# An antibody Fv against a GspG domain protein

The target is a type II secretion system protein GspG C-terminal domain-containing protein from Planctomycetia.

Target sequence: MLLLLAVSPGCNKYDYVLAQTNNLRAISLACQLYHSSYGTYPEELIEPELAPFLGGDFTLLVDEWGNSVNYQVTEKGFVLSSPGPDGESGTDDDIHMTHPEPDQ

Starting heavy and light chains, each numbered sequentially: VH: EVQLQESGPSLVKPSQTLSLTCSVTGDSKSRNYWSWIRKFPGNKLEYMGYILYSGSTDYHPSLKSRISITRDTSKNQHYLQLSSVTTEDTATYYCANLNRYYWGEGTLVTVSA VL: DIVLTQSPATLSVTPGDSVSLSCRASQSIKLFLHWYQQKSHESPRLLIKYASKLESGIPSRFSGSGSGTDFTLSINSVETEDFGMYFCQQFRKVLSTFGGGTKLEIK

Here is the predicted structure of the unmutated complex.
Amino acid sequence: MLLLLAVSPGCNKYDYVLAQTNNLRAISLACQLYHSSYGTYPEELIEPELAPFLGGDFTLLVDEWGNSVNYQVTEKGFVLSSPGPDGESGTDDDIHMTHPEPDQ
Amino acid sequence: EVQLQESGPSLVKPSQTLSLTCSVTGDSKSRNYWSWIRKFPGNKLEYMGYILYSGSTDYHPSLKSRISITRDTSKNQHYLQLSSVTTEDTATYYCANLNRYYWGEGTLVTVSA
Amino acid sequence: DIVLTQSPATLSVTPGDSVSLSCRASQSIKLFLHWYQQKSHESPRLLIKYASKLESGIPSRFSGSGSGTDFTLSINSVETEDFGMYFCQQFRKVLSTFGGGTKLEIK
Repeated sequence: MLLLLAVSPGCNKYDYVLAQTNNLRAISLACQLYHSSYGTYPEELIEPELAPFLGGDFTLLVDEWGNSVNYQVTEKGFVLSSPGPDGESGTDDDIHMTHPEPDQ
Repeated sequence: EVQLQESGPSLVKPSQTLSLTCSVTGDSKSRNYWSWIRKFPGNKLEYMGYILYSGSTDYHPSLKSRISITRDTSKNQHYLQLSSVTTEDTATYYCANLNRYYWGEGTLVTVSA
Repeated sequence: DIVLTQSPATLSVTPGDSVSLSCRASQSIKLFLHWYQQKSHESPRLLIKYASKLESGIPSRFSGSGSGTDFTLSINSVETEDFGMYFCQQFRKVLSTFGGGTKLEIK
């Protein structure tokens, strides 16, 4: 069985998770800069006025596994999440980032 | 409901400036950006450019020397100006909010001597 | 510049046929592609969002697939109301572009 070889040439779990964590940090910073400029957080990530803070286009809004980054505005900020390799939200391989960070 | 309506002259002579107004009704408080798109005879669509809520604009490279998109937020209107028109600018012109998928009904502008 | 090339330019079919329309991007646009329908004397109508997400109110005979540079709109069992123009739109960049269109017409 060559299953491991068939999936392995770009399969570096730590590289993808680290890259996507950094992508979420970049998106979080963009939303914070948007808030500084406009007084509110974006209602959704696919807003043209967010693009300058994202590096000029919407490339970051699809995660390293080809899924849309999830975004939810909260009373005090927002939550970002990436479904991870399984593509399902709410599973153990989700990468998430909350702004402002919880007290814990 | 949000409604967009284009208005302006339907006939413009070559070398003149085409000027259109988009009037927006039923939109209350969302940040929006406004786009102009045109459909040529032969059914091709061209994205002409946009104006953001901030007032910043960007335009299709082939139009940059001739196009201006502006707005008057107190009238809830935005405007297209296209200078030095030729018969190749004959098209149906739409205003739109592509972020929220609203399109105006379109207005045919014919450029003819 | 992101160029979208649609093919075929014209597709002549009989109601009941199933068809596929192609949109190819000159560089990767990931999932940032919409499909629109436009009938004569009407504004464009959104069919498919993000390459594959069916818009609310659109019949389930429409579907979209693809990512990156190759995208397909499929219509299973074309109905008489489906004839008209079909456009793809990339929105990876705010300054968007449209494909050249495919005309779906009765054979």

All structures and changes in binding described here come from computation, and none has been observed in an experiment.

## The light chain facing Ile46 and Phe58

The first variant changes light phenylalanine 32 to methionine, and predicted affinity falls sharply. In the starting design, this CDR-L1 ring lies against the target's Ile46, Phe58, Leu61 and Val62. With methionine, the complex cannot be placed reliably. Both side chains are hydrophobic, so the patch probably favors the shape of a rigid, flat ring over a flexible chain.

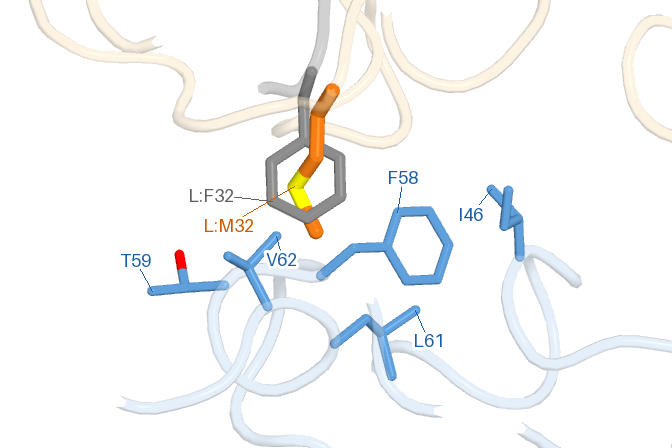
Light phenylalanine 32 to methionine, with the old side chain gray, the new one orange, and target residues including Ile46, Phe58 and Val62 blue. Here and below, any dashes link polar atoms that lie close in one sampled model; only those that persist from model to model count as bonds in the text.

Changing light valine 94 to phenylalanine is predicted to diminish binding greatly. The valine, in CDR-L3, touches the target's Pro48 and Phe58, whereas the variant has no dependable bound structure. A benzyl group may be too bulky or too stiff for this space.

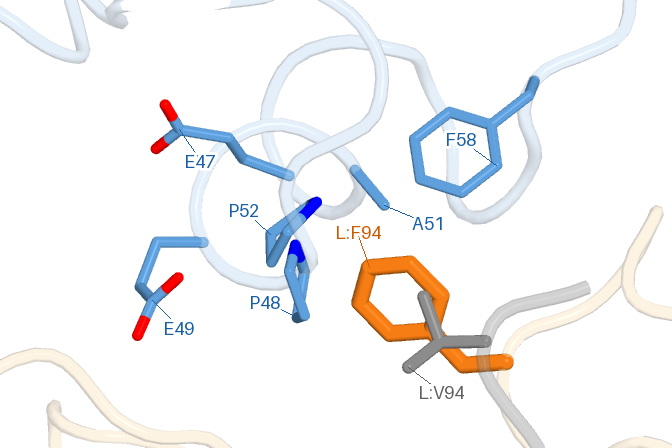
Light valine 94 to phenylalanine, near target Pro48, Pro52 and Phe58.

With light phenylalanine 91 to asparagine, predicted affinity falls. The CDR-L3 ring rests on the target's Ile46, and a small polar amide would cover that hydrocarbon poorly, although the new arrangement is too uncertain to confirm this. The starting design remains the current lead.

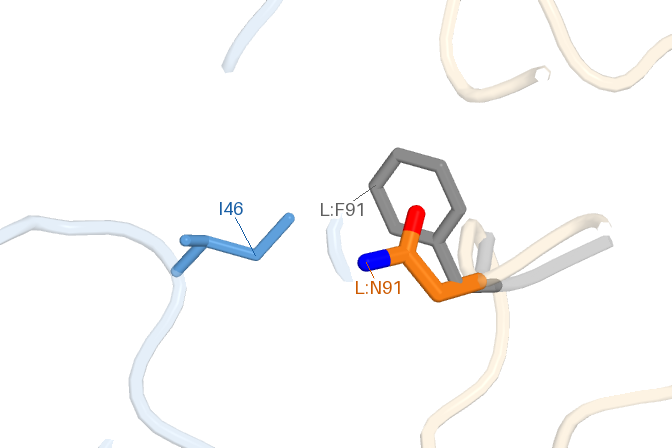
Light phenylalanine 91 to asparagine, beside target Ile46.

## The heavy chain at Pro48 and Glu49

Heavy tyrosine 53 to arginine is predicted to boost binding, and this variant becomes the current lead. The CDR-H2 tyrosine lies against the target's Glu49 and hydrogen-bonds to it through its own backbone. Arginine keeps both interactions and also reaches target Tyr38. Its long, positive side chain plausibly suits a site offering both an aromatic ring and an acid. Nearby, heavy Asn99 gains contact with Pro48, while heavy Arg31 and Ser54 each lose a hydrogen bond to the target.

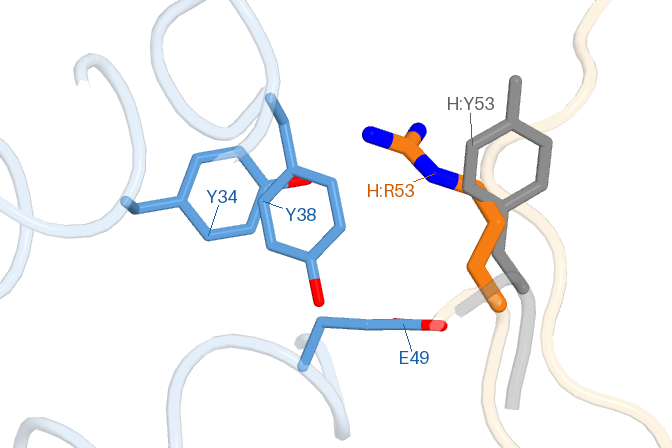
Heavy tyrosine 53 to arginine, with target Tyr34, Tyr38 and Glu49.

Predicted affinity rises again with heavy asparagine 99 to tyrosine, which is carried forward. From CDR-H3, asparagine touches only the target's Pro48, but tyrosine spans Ile46, Pro48 and Phe58. Burying this nonpolar cluster appears to outweigh the loss of a salt bridge between heavy Arg100 and target Glu43.

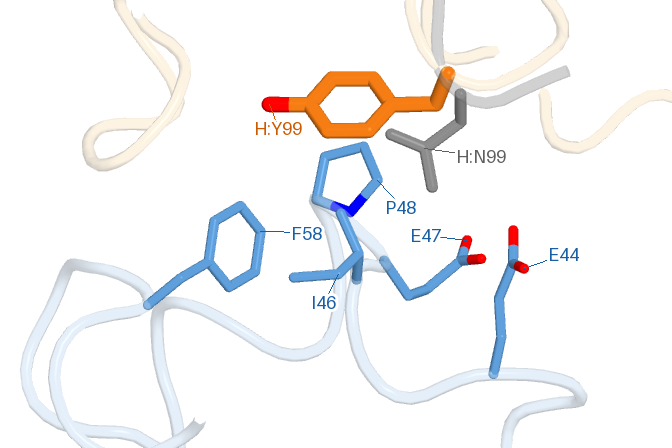
Heavy asparagine 99 to tyrosine, facing target Ile46, Pro48 and Phe58.

## Around the Pro48 helix and Val62

The next variant combines light leucine 31 to phenylalanine with light valine 94 to leucine. Predicted affinity rises, and both edits enter the current lead. Light Phe31 retains the leucine's contact with target Val62 and adds Ser68. Light Leu94 gives up Phe58 but lies along Pro48, Ala51, Pro52 and Gly56, forming a backbone-to-backbone hydrogen bond with the glycine. Heavy Leu52 also picks up Pro52.

Some polar interactions go: light Lys30 loses its hydrogen bonds to the backbone of target Thr59 and Val62, and heavy Arg53 loses a salt bridge to Glu49. Broader packing probably compensates, though neither edit can be credited alone.

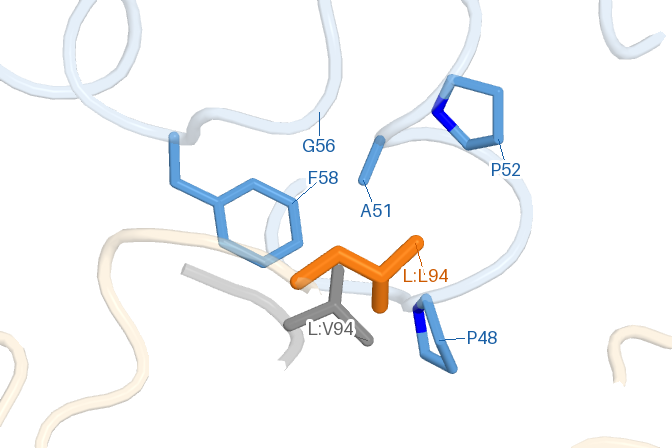
Light valine 94 to leucine, among target Pro48, Ala51, Pro52, Gly56 and Phe58.

Heavy tyrosine 33 to aspartate brings a steep fall in predicted affinity. The CDR-H1 tyrosine sits on the target's Pro48, and its replacement leaves the binding mode unresolved. Aromatic faces pack well against proline. Aspartate offers no such face and would put a negative charge near target Glu49, so two penalties may coincide.

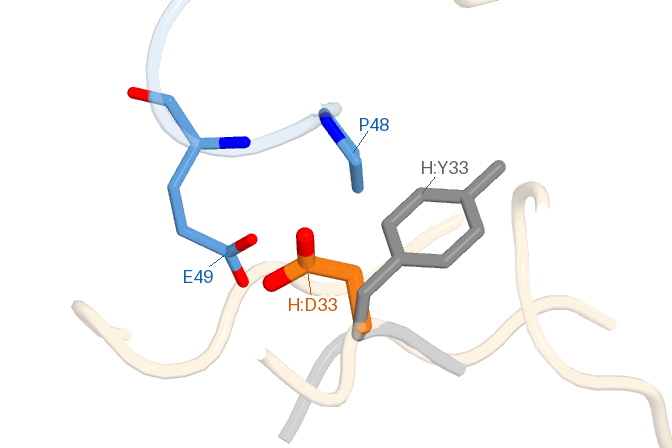
Heavy tyrosine 33 to aspartate, laid onto the earlier design's pose beside target Pro48 and Glu49.

Together, heavy tyrosine 99 to asparagine and light leucine 94 to glutamine are predicted to diminish binding severely. The original side chains both touch the target's Pro48 and between them cover Ile46, Ala51, Pro52, Gly56 and Phe58. With two amides in their place, no convincing complex emerges. The first edit reverses an earlier predicted gain, so the cost of glutamine itself is unknown.

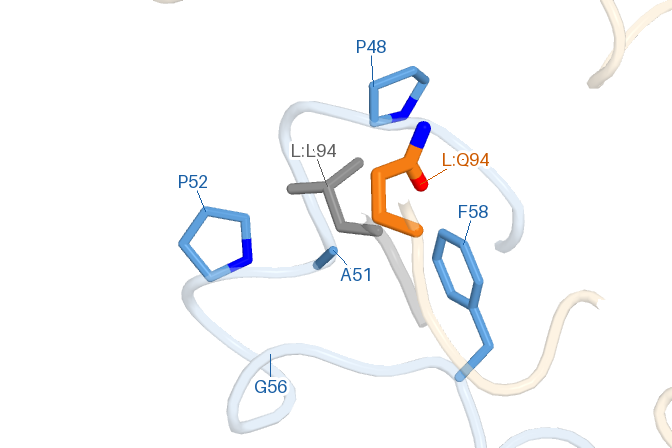
Light leucine 94 to glutamine, near target Pro48, Ala51, Pro52 and Gly56.

Light leucine 94 to isoleucine lowers predicted affinity. Isoleucine still meets the target's Pro48, Ala51 and Pro52, but loses both the packing and the backbone hydrogen bond at Gly56. Since the two residues are isomers, shape is the likely cause. Isoleucine branches next to the backbone, as does valine, which also lacks the Gly56 bond.

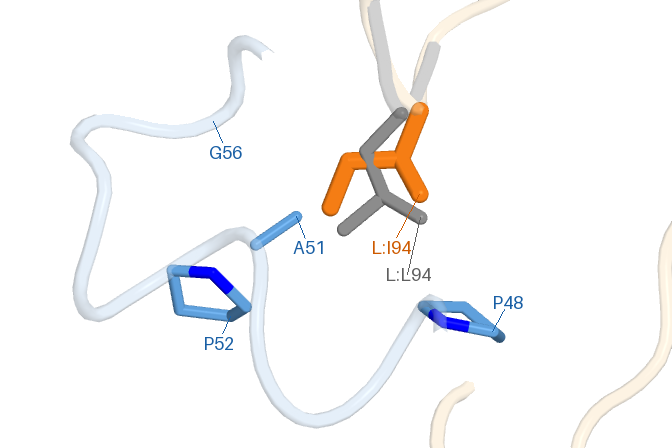
Light leucine 94 to isoleucine, with target Pro48, Ala51, Pro52 and Gly56.

## The light chain from Asp57 to Ser68

Predicted affinity falls when light phenylalanine 31 to serine is paired with light arginine 92 to serine. Light Ser31 only grazes the target's Val62 and no longer reaches Ser68. In CDR-L3, Arg92 makes a salt bridge to target Asp57, a hydrogen bond to Thr59 and a backbone-to-backbone hydrogen bond with Phe58. Serine keeps only the backbone bond. Light Lys30 regains its bonds to Thr59 and Val62, apparently too little to offset two shortened side chains.

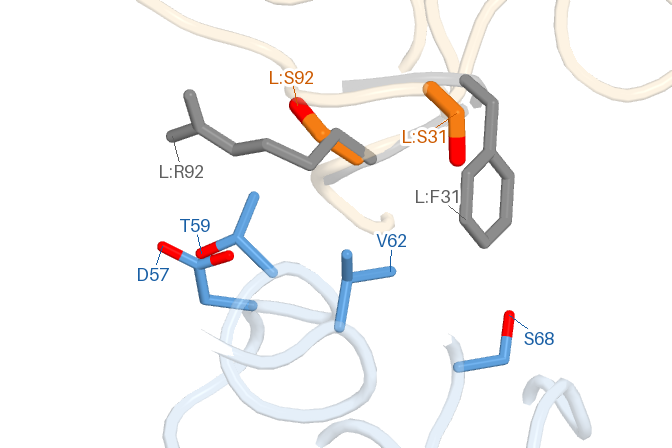
Light arginine 92 to serine and light phenylalanine 31 to serine, with target Asp57, Thr59, Val62 and Ser68.

On its own, light arginine 92 to lysine is predicted to diminish binding. Lysine preserves the charge and the backbone bond to target Phe58, yet engages neither Asp57 nor Thr59. Light Phe32 also loses Ile46, and light Leu94 loses its bond to Gly56. This suggests that the site needs the reach and multiple hydrogen-bond donors of arginine's guanidinium group, beyond positive charge alone.

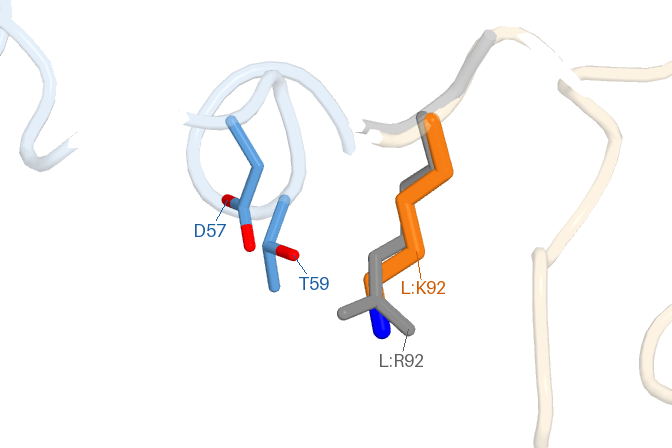
Light arginine 92 to lysine, beside target Asp57 and Thr59.

A variant carrying light isoleucine 29 to leucine and light lysine 93 to leucine is predicted to boost binding, and takes over as the current lead. Light residue 29 has no lasting contact with the target in either form. Light Lys93 merely brushes target Gly56 and Asp57, whereas Leu93 settles against Asp57. A lysine close to an aspartate need not form a useful salt bridge. The new packing may explain the gain, but an indirect effect of Leu29 on CDR-L1 is also possible.

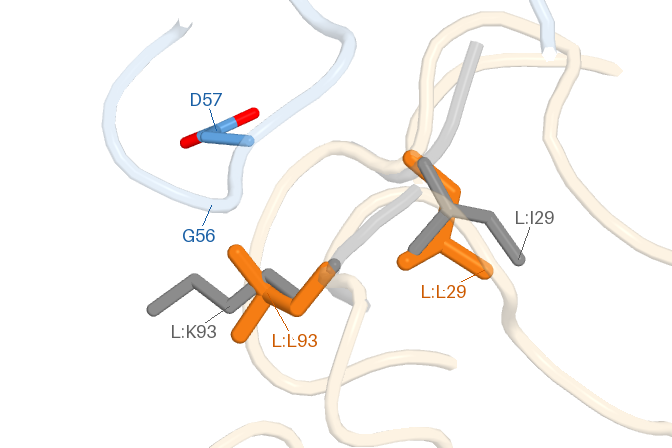
Light lysine 93 to leucine and light isoleucine 29 to leucine, with target Gly56 and Asp57.

## Across the heavy and light contact surfaces

With heavy arginine 53 to histidine and light leucine 93 to tyrosine, predicted affinity falls a long way. Heavy His53 keeps the backbone hydrogen bond to target Glu49 but no longer packs against it or Tyr38, although heavy Arg31 now touches Tyr38. Light Tyr93 meets Asp57 as leucine does. Heavy Leu52 and light Leu94 both lose Pro52, and Leu94 loses its Gly56 bond. The shorter, mostly neutral histidine is a plausible cause, but tyrosine could also disturb its neighbor Leu94.

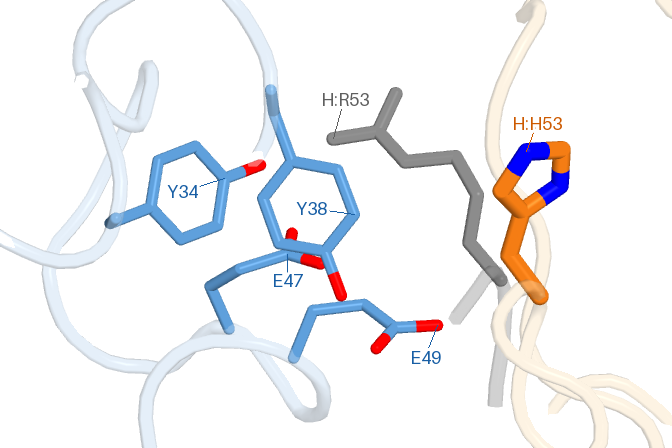
Heavy arginine 53 to histidine, near target Tyr38 and Glu49.

Heavy tyrosine 33 to glycine is predicted to diminish binding. The ring on target Pro48 disappears, although glycine makes a backbone hydrogen bond to Glu49 and heavy Leu98 comes into contact with Pro48. Heavy Tyr99 loses Ile46 and Phe58, and heavy Leu52 loses Glu49, so Tyr33 may help position its neighbors. The milder penalty than with aspartate is consistent with an extra cost for negative charge here.

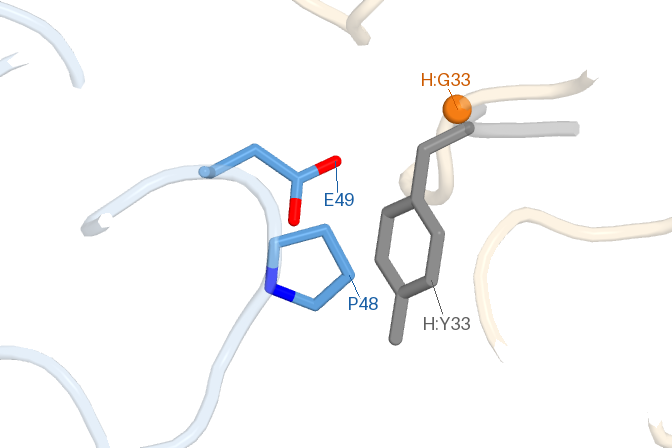
Heavy tyrosine 33 to glycine, beside target Pro48 and Glu49.

Predicted affinity drops heavily for heavy tyrosine 33 to phenylalanine combined with light phenylalanine 32 to tryptophan. Heavy Phe33 still covers the target's Pro48, and light Trp32 adds Leu61 to the current lead's contacts with Ile46, Phe58 and Val62. However, light Tyr50 and Phe91 both lose Ile46, and heavy Tyr99 trades Phe58 for Glu47 and a hydrogen bond to Glu44. The larger indole may crowd the surrounding rings, though a role for the missing tyrosine hydroxyl cannot be excluded.

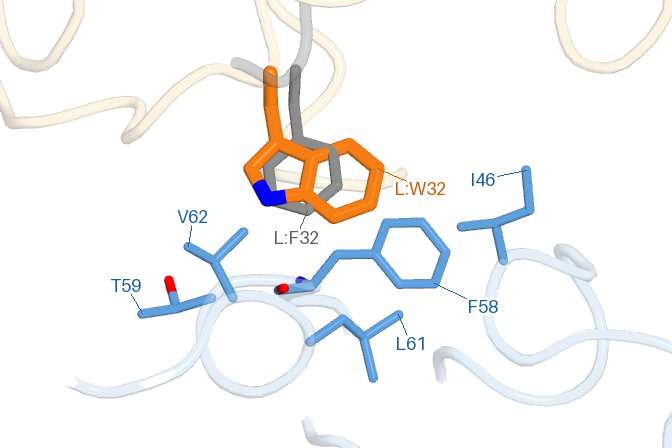
Light phenylalanine 32 to tryptophan, facing target Ile46, Phe58, Leu61 and Val62.

Light phenylalanine 31 to tyrosine leaves predicted affinity essentially unchanged, and the current lead keeps phenylalanine. The ring stays on the target's Val62, while packing on Ser68 gives way to a hydrogen bond. That bond may only repay the cost of taking the hydroxyl out of water.

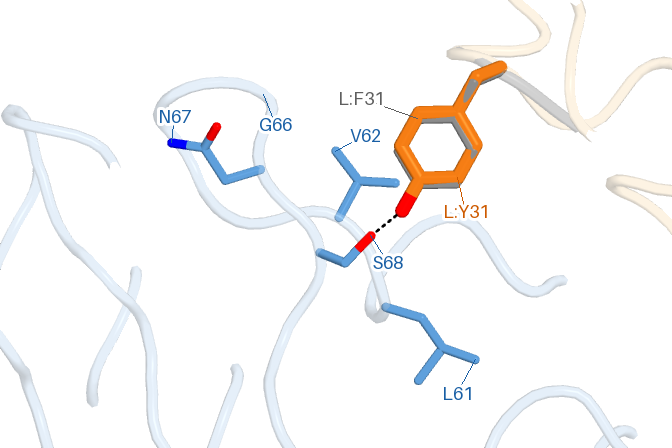
Light phenylalanine 31 to tyrosine, with target Val62 and Ser68.

Heavy leucine 52 to isoleucine, together with light leucine 93 to phenylalanine, lowers predicted affinity. In CDR-H2, leucine spans the target's Pro48, Glu49 and Pro52, but isoleucine touches only Pro52. Light Phe93 remains against Asp57. The light chain gains some packing on Thr59 and Asp57, while its Arg92 loses the Thr59 hydrogen bond and its Leu94 stops packing on Gly56. Either edit could be responsible.

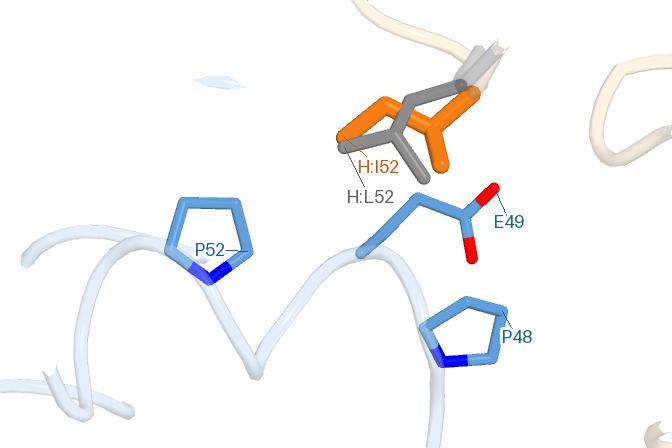
Heavy leucine 52 to isoleucine, alongside target Pro48, Glu49 and Pro52.

## The whole interface

The best design is the current lead, with heavy Arg53 and Tyr99 and light Leu29, Phe31, Leu93 and Leu94 replacing the starting residues. Its predicted affinity is far above that of the starting design, and its interface is modelled with confidence.

Its sequences are: VH: EVQLQESGPSLVKPSQTLSLTCSVTGDSKSRNYWSWIRKFPGNKLEYMGYILRSGSTDYHPSLKSRISITRDTSKNQHYLQLSSVTTEDTATYYCANLYRYYWGEGTLVTVSA VL: DIVLTQSPATLSVTPGDSVSLSCRASQSLKFFLHWYQQKSHESPRLLIKYASKLESGIPSRFSGSGSGTDFTLSINSVETEDFGMYFCQQFRLLLSTFGGGTKLEIK

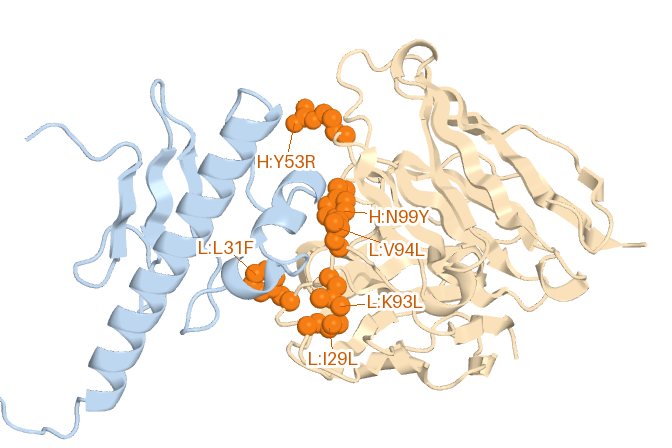
The whole final complex, with the target pale blue, the binder pale orange and side chains that differ from the start as orange spheres.

The predictions favor a closely fitted nonpolar core over the target's Ile46, Pro48, Phe58 and Val62. Aromatic rings supply most of it: tyrosines at heavy 33 and 99, and phenylalanines at light 32 and 91. Leucines at heavy 52 and light 94 follow the helix from Pro48 to Pro52, with light 94 also bonding to the backbone of Gly56. At light 31, either phenylalanine or tyrosine serves to cover Val62.

At the acidic edges, the predictions favor arginine at heavy 53, against target Tyr38 and Glu49, and at light 92, linking Asp57 and Thr59. Leucine is favored at light 93, though only in combination with light Leu29, and both variants with a ring at 93 fare worse alongside their other edits.

The predictions weigh against small or polar replacements in the core, negative charge beside Glu49, and extra bulk such as phenylalanine at light 94 or, less certainly, tryptophan at light 32. They also argue against assuming that similar residues are interchangeable: methionine at light 32, lysine at light 92 and isoleucine at light 94 each keep the broad chemistry of the residue they replace, yet each lowers predicted affinity.